Side-chain preferences of a nanobody against a bacterial clan AA aspartic protease

The site on this bacterial clan AA aspartic protease poses a problem of mixed chemistry. It consists mostly of strands and loops, where nonpolar and aromatic side chains lie among acidic and basic ones. A binder has to cover the nonpolar surface while leaving charged and polar groups with either a partner or access to water.

Target sequence: MISGSVRNREAIIEIEVSAPGQPPQQVAAVIDTGYNGYLTLPGQLVTALRLPFVGHRRGTLADGSVTRLDVYLATVPWHGHPKEVLISQAAGAPLIGMSLLDGSRMTVDVVDGGDVTIDELP

Starting nanobody (VHH): QVQLQESGGGLVQAGGSLRLSCAASEHTFSIDAMGWFRQAPGKEREFVAAILLGEDFAYYADSVKGRFTISRDNAKRTQYLQMSSLKPEDTAVYYCAARRRGGKFRRASEYDYWGQGTQVTVSS

Modelled complex:
Amino acid sequence: MISGSVRNREAIIEIEVSAPGQPPQQVAAVIDTGYNGYLTLPGQLVTALRLPFVGHRRGTLADGSVTRLDVYLATVPWHGHPKEVLISQAAGAPLIGMSLLDGSRMTVDVVDGGDVTIDELP
Amino acid sequence: QVQLQESGGGLVQAGGSLRLSCAASEHTFSIDAMGWFRQAPGKEREFVAAILLGEDFAYYADSVKGRFTISRDNAKRTQYLQMSSLKPEDTAVYYCAARRRGGKFRRASEYDYWGQGTQVTVSS
Repeated sequence: MISGSVRNREAIIEIEVSAPGQPPQQVAAVIDTGYNGYLTLPGQLVTALRLPFVGHRRGTLADGSVTRLDVYLATVPWHGHPKEVLISQAAGAPLIGMSLLDGSRMTVDVVDGGDVTIDELP
Repeated sequence: QVQLQESGGGLVQAGGSLRLSCAASEHTFSIDAMGWFRQAPGKEREFVAAILLGEDFAYYADSVKGRFTISRDNAKRTQYLQMSSLKPEDTAVYYCAARRRGGKFRRASEYDYWGQGTQVTVSS
């Protein structure tokens, strides 16, 4: 069971992110069901984690414009198992998208300090 | 259930090209990755390439990067592995595979559905 809390009207969880051969770091990430990828990280965190660059993808910004996003590879423990995920570099808070949430039930008590829980579906 | 069928293998001279196809049944909507693995006689199955469907992003093993390319035709439920600049060490049975959900997409044990394989032989 993955858990977190609501803060400032955002559902936030802590995840561990690591690159090959590097120690993991704790990252606070905002759940964003409008993001269809795995995880975004800002550039300074990508650099600090020494994540390997693996290519580019297309991203659609909030204004509908299309941009190219740098993509990195990381490992995140997810539902008790190491999961290799793609990291799209984007400014702002780290975001968890629907690709990482796939196969999960998320429950959010939408109040300040409310519980966030993410359970694996059978 | 997903059913996978590879085609396009054969004999080719070093430096040549082949395009492998992997056709999937209409029940592929619950997968998060499609991959290609290969196995030479007496060796373990080796990761070649994968496409992660959530990001629509292809990742390649170092040994094939720059020479092999994955592409997809979603309307035909088919993925392709274009192999160029083939070398004798690329000789193997090539398997296409699909994963519902898993951890490490380069690990063969993480894949739920497998094709029967198609032989690629590269002569020197």

Residues are numbered sequentially along each chain, not by an antibody scheme. All structures and rankings are computed predictions, not measurements.

In the starting model, the binder's CDR2 lies across target Y38, V54, R57 and L86, while CDR3 runs along the target strand from P82 to E84 and reaches D102. CDR1 adds a salt bridge from binder D32 to target K83. Each trial makes one mutation in the working design, the highest-ranked binder up to that point, and is compared with it.

Trial 1, Y59W in CDR2, ranks worse. The tyrosine rests against target V54 and L73, whereas the tryptophan variant cannot be placed reliably on the target. The larger ring may fit this nonpolar patch poorly, although there are no new contacts against which to check that idea. Y59 stays.

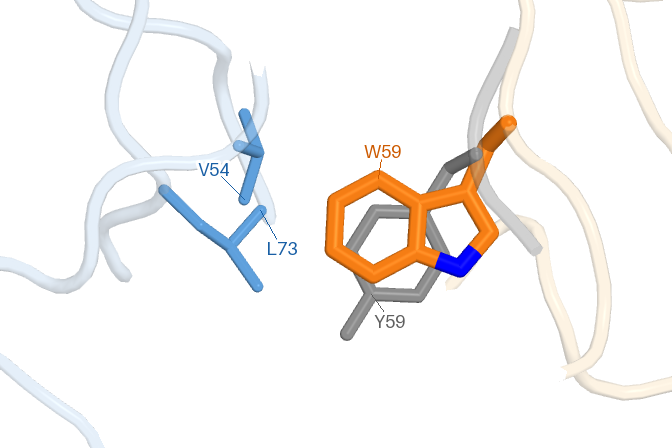
Y59W beside target V54 and L73, with the old side chain in gray, the new one in orange and target residues in blue. These views use one predicted model apiece and draw its polar contacts as dashes; the text goes by what most predictions agree on, which may be fewer bonds.

Trial 2 reverses a CDR2 charge with E55R and ranks far worse. The glutamate lies against target G37, Y38, R57 and L86, hydrogen bonds to the Y38 backbone and forms a salt bridge with R57. With arginine, no dependable arrangement of the complex emerges. A longer, positive side chain probably both crowds this spot and repels target R57, and the mutation is dropped.

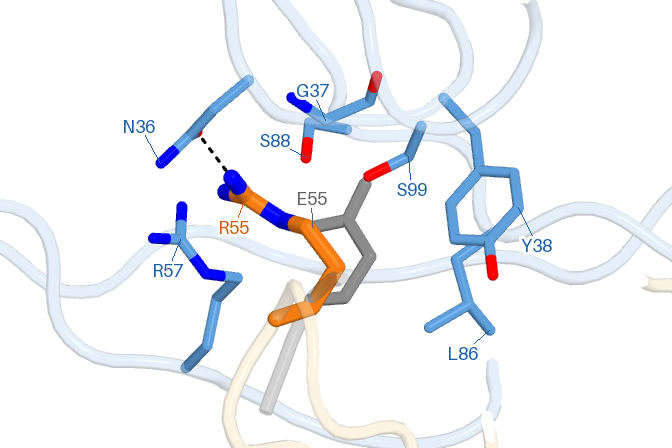
E55R with nearby target residues, including G37, Y38, R57 and L86.

In trial 3, the CDR3 mutation G103S ranks better. Glycine makes a main-chain hydrogen bond with the backbone of target E84, and serine keeps this bond while adding contact with target K83. The position evidently has room for a side chain, which likely helps by covering more of the strand. The serine variant becomes the working design.

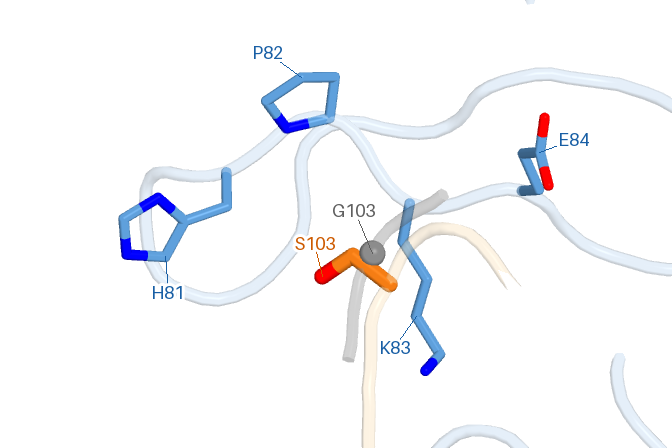
G103S alongside target H81, P82, K83 and E84.

Trial 4 changes the same position with S103Y, and the design ranks better. Tyrosine preserves the serine's contact with target K83 and its backbone bond to E84. It also reaches target W78 and H81 and hydrogen bonds to E120. The gain plausibly comes from a broad ring that meets aromatic neighbours and carries a hydroxyl far enough to find a carboxylate. Y103 is carried forward.

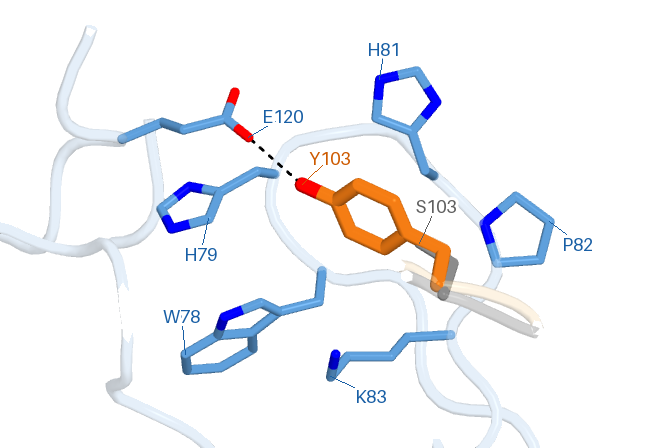
S103Y among target W78, H79, H81, P82, K83 and E120.

R101S, in CDR3, ranks worse in trial 5. The arginine lies against the target loop at D102 and G103 and forms a salt bridge with D102, while serine makes no lasting contact with the target. A short, neutral side chain appears to lack the reach and charge that this loop calls for. R101 is retained.

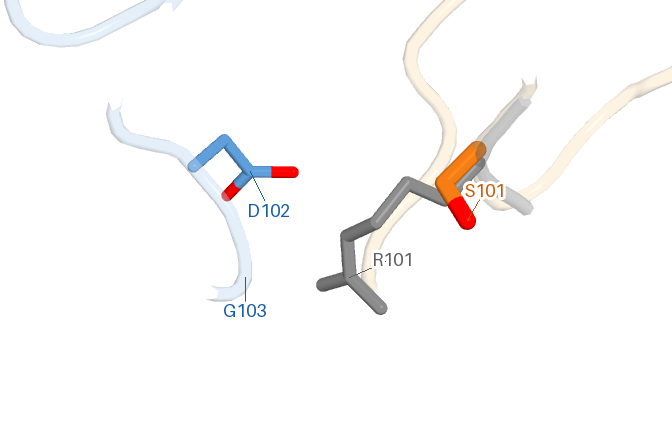
R101S with target D102 and G103.

Trial 6 puts a larger residue there, R101Y, and also ranks worse. In place of the arginine's salt bridge, tyrosine only grazes target W78, H79, D102, G103 and E120. Bulk alone therefore seems a poor substitute for a positive charge next to target D102, and the working design is unchanged.

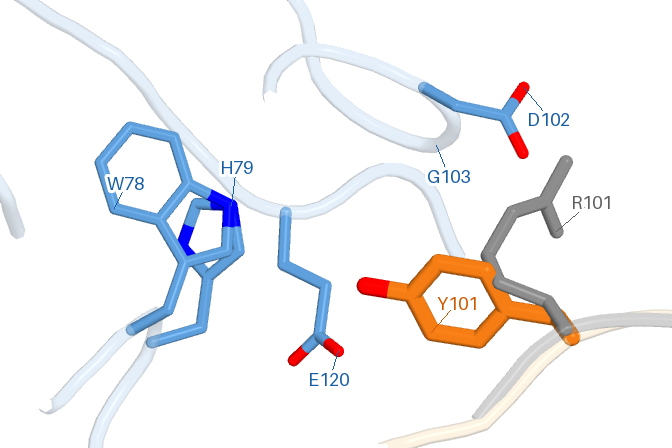
R101Y with target W78, H79, D102, G103 and E120.

With G102S in CDR3, trial 7 ranks far worse. The glycine backbone hydrogen bonds to target K83, but the serine variant has no trustworthy predicted placement. Glycine can adopt backbone angles that are unfavourable for other residues, and the loop may need that freedom here. The contacts alone do not establish the cause. The binder keeps G102.

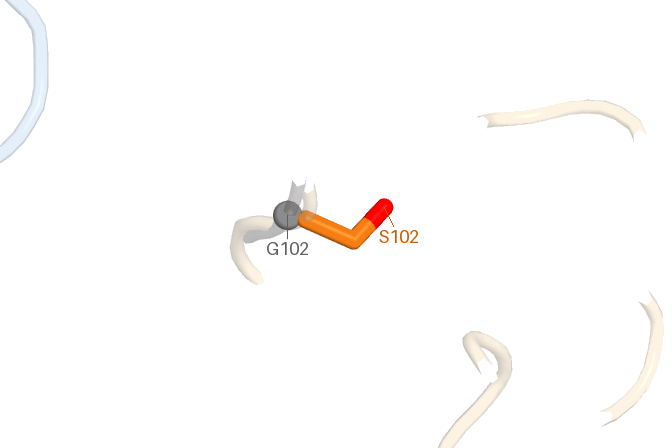
G102S in the binder, with no target residue close enough to be drawn.

Trial 8 introduces L52Y in CDR2 and ranks far worse. Both leucine and tyrosine contact target L86. Elsewhere, binder D32 is no longer near the like-charged target D102, which should if anything help, so the contacts do not explain the result. One possibility is that the hydroxyl is shielded from water without gaining a partner. The mutation is discarded.

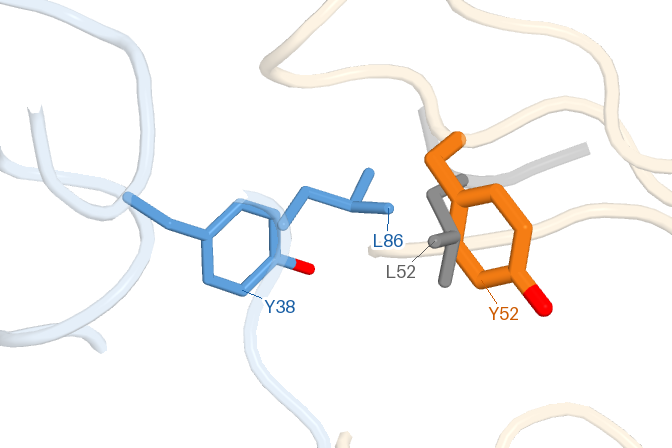
L52Y near target Y38 and L86.

L52Q, in trial 9, likewise ranks far worse. Glutamine still meets target L86, but binder E55 no longer rests against target R57. A polar amide is probably a poor neighbour for the target leucine, and it may also unsettle the adjacent part of CDR2. Glutamine is not adopted.

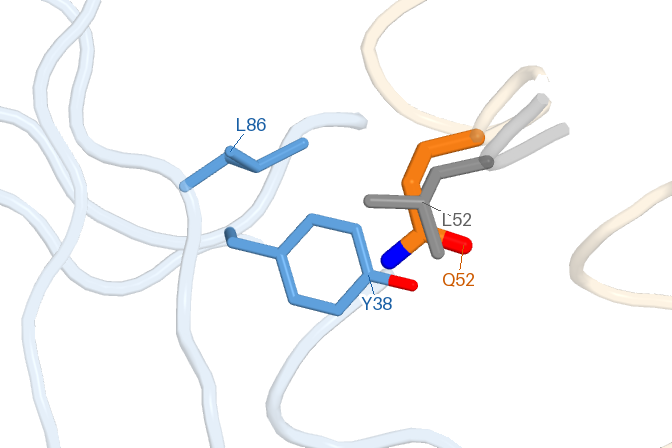
L52Q near target Y38 and L86.

Trial 10, L52F, ranks better. Phenylalanine keeps the leucine's contact with target L86 and extends to target Y38. Binder D32 again loses its proximity to target D102, but this also happens with tyrosine and is unlikely to account for the gain by itself. Since phenylalanine differs from tyrosine only in lacking the hydroxyl, the variants together suggest a spot that accepts a ring but penalizes a polar group. F52 joins Y103 in the working design.

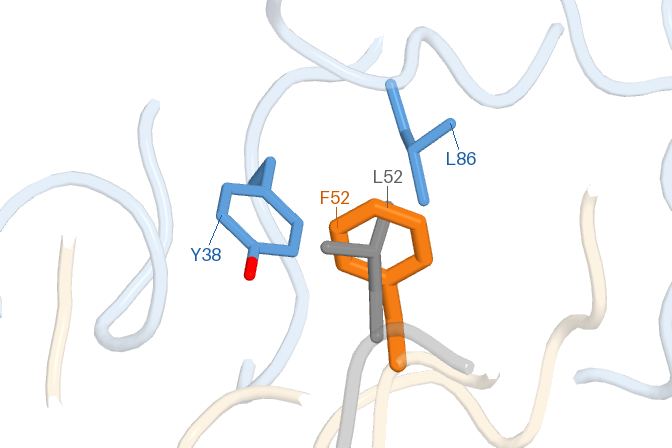
L52F near target Y38 and L86.

In trial 11, the CDR1 mutation D32I ranks far worse. In the working design, the aspartate no longer shows its original salt bridge and only brushes target Y38. Isoleucine makes similarly faint contact with target Y38 and D102. Binder E55 gains a hydrogen bond to target S99, and binder R99 is no longer close to the like-charged target K83. These changes look harmless or helpful, which leaves the large drop unexplained. D32 remains.

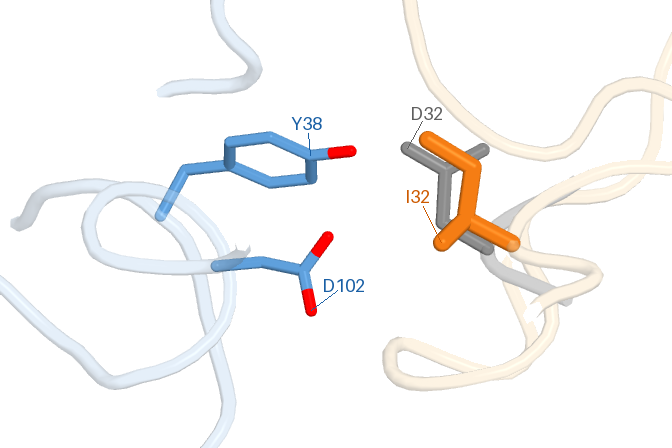
D32I with target Y38 and D102.

Trial 12 reverses a CDR3 charge with R106D and ranks about the same. The arginine's salt bridge to target E84 disappears, and aspartate finds no consistent partner on the target. However, binder K104 now forms a salt bridge with E84, and binder F105 adds contact with target V85 and L86. Binder F52 and Y103 lose touch with target Y38 and W78, respectively, and the like charges of binder R99 and target K83 separate. Gains and losses may roughly cancel, with the lysine standing in for the arginine. The working design keeps R106.

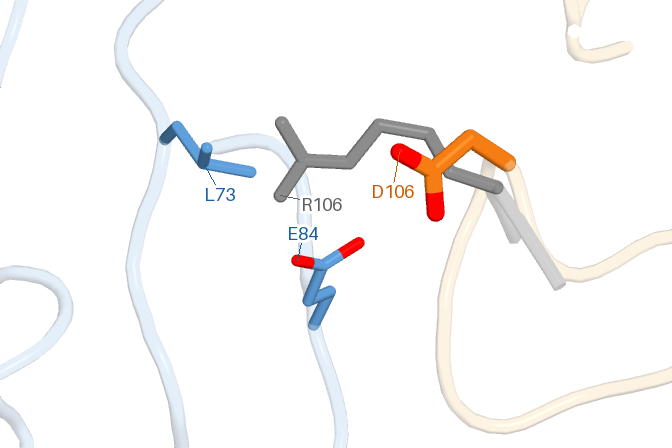
R106D with target L73 and E84.

F105H, also in CDR3, ranks far worse in trial 13. Phenylalanine sits against target L73 and E84, with its backbone hydrogen bonded to E84. Histidine keeps the E84 contacts and adds a hydrogen bond to that residue's backbone, but loses L73. Binder F52, R99 and Y103 also part from target Y38, K83 and W78, respectively. Because those same shifts occur in trial 12 without a net penalty, the likelier cause is the loss of a nonpolar ring against L73. The mutation is rejected.

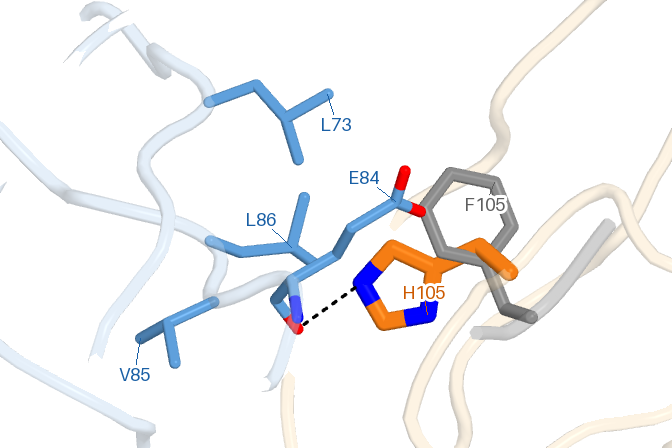
F105H beside target L73, E84, V85 and L86.

Trial 14 makes the CDR3 mutation R101T, which ranks worse. Threonine gives up the salt bridge to target D102 and the contact with target G103, leaving only a glancing approach to K83. As with serine and tyrosine, the result is consistent with a need for a long, positive side chain, and arginine stays.

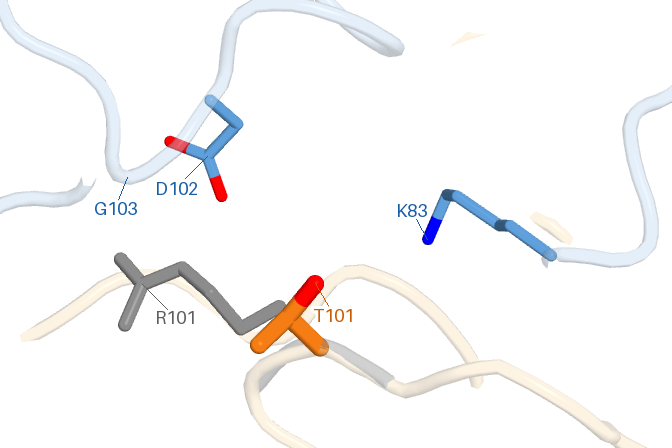
R101T with target K83, D102 and G103.

The design ranks worse with F105V in trial 15. Unlike phenylalanine, valine holds no persistent contact with target L73 or E84. Binder Y103 also loses target W78, and binder R99 is no longer near target K83. Valine is nonpolar but probably too short to span the gap. Its penalty is milder than that of histidine, which hints that misplaced polarity costs more here than lost bulk. F105 is kept.

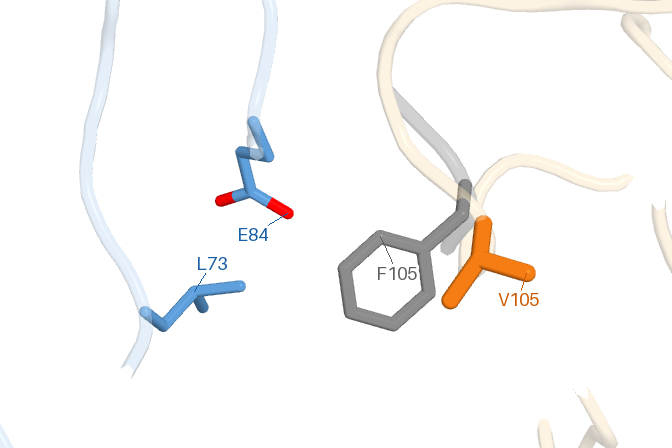
F105V beside target L73 and E84.

Trial 16 restores an earlier residue with Y103S and ranks worse. Serine maintains the backbone bond to target E84 and the contact with K83, but loses the tyrosine's contacts with W78, H81 and P82 and its hydrogen bond to E120. This mirrors trial 4 and indicates that the tyrosine's advantage persists with F52 present. Y103 stays.

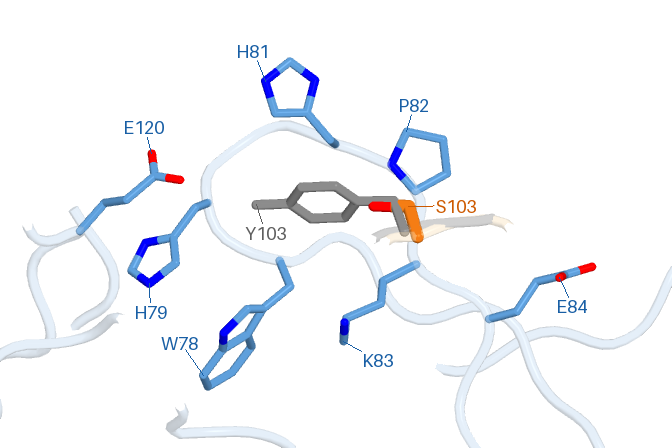
Y103S among target residues including W78, H81, P82, K83, E84 and E120.

In trial 17, the CDR2 mutation E55D leaves the ranking essentially unchanged. In the working design, glutamate contacts target G37, Y38, R57 and L86 and hydrogen bonds to the Y38 backbone, though it no longer shows its initial salt bridge. The shorter aspartate loses G37, L86 and the hydrogen bond, but still meets Y38 and R57 and forms a salt bridge with R57. Taken with E55R, this suggests that negative charge matters more than exact length. E55 is retained.

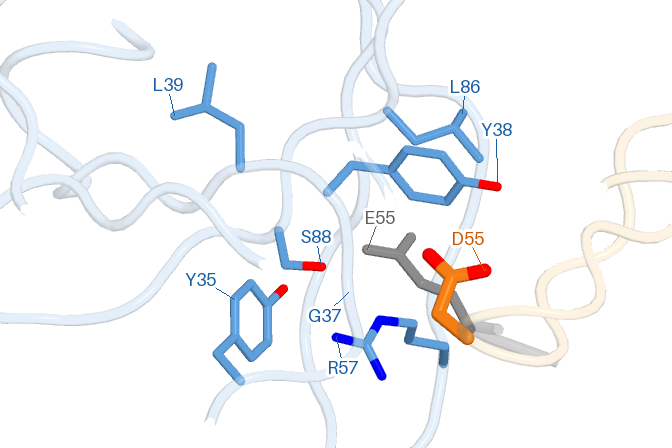
E55D with surrounding target residues, including G37, Y38, R57 and L86.

The best design overall is the one from trial 10, which differs from the start by L52F and G103Y, the latter reached by way of serine. It ranks far better than the starting nanobody, and its interface is predicted with confidence.

Final sequence: QVQLQESGGGLVQAGGSLRLSCAASEHTFSIDAMGWFRQAPGKEREFVAAIFLGEDFAYYADSVKGRFTISRDNAKRTQYLQMSSLKPEDTAVYYCAARRRGYKFRRASEYDYWGQGTQVTVSS

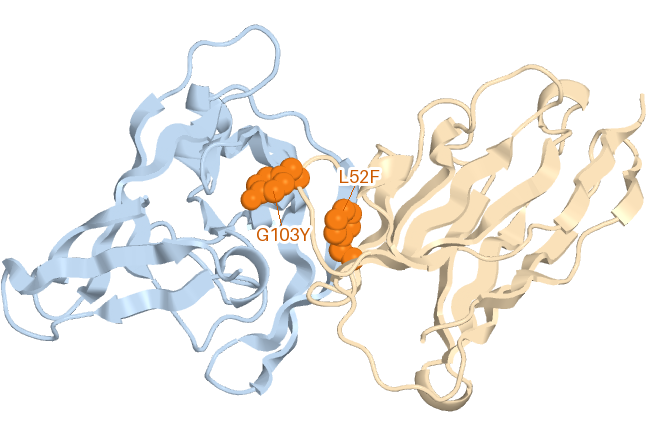
The whole final complex, with the target in pale blue, the binder in pale orange and the side chains that differ from the start as orange spheres.

The predictions favor a binder that engages this target through both CDR2 and CDR3. In CDR2, they favor a nonpolar ring at position 52 against target Y38 and L86, and an acidic residue of either length at 55 near target R57. Binder F57 covers the target strand from V54 to R57 together with V71 and L86, although no mutation tests it, and tyrosine is preferred to tryptophan at 59. In CDR3, the favored pattern is arginine at 101 for target D102, glycine at 102, tyrosine at 103 for target W78, H81 and E120, and phenylalanine at 105 for target L73. Hydrogen bonds from this loop's backbone to target K83 and E84 align it with the strand, while position 106 tolerates a charge reversal.

The predictions disfavor polar groups at binder positions 52 and 105, a positive charge at 55, and small side chains at 103 and 105. They also weigh against neutral replacements for R101, even a small side chain in place of G102, and isoleucine in place of D32, despite that aspartate's slight contact with the target.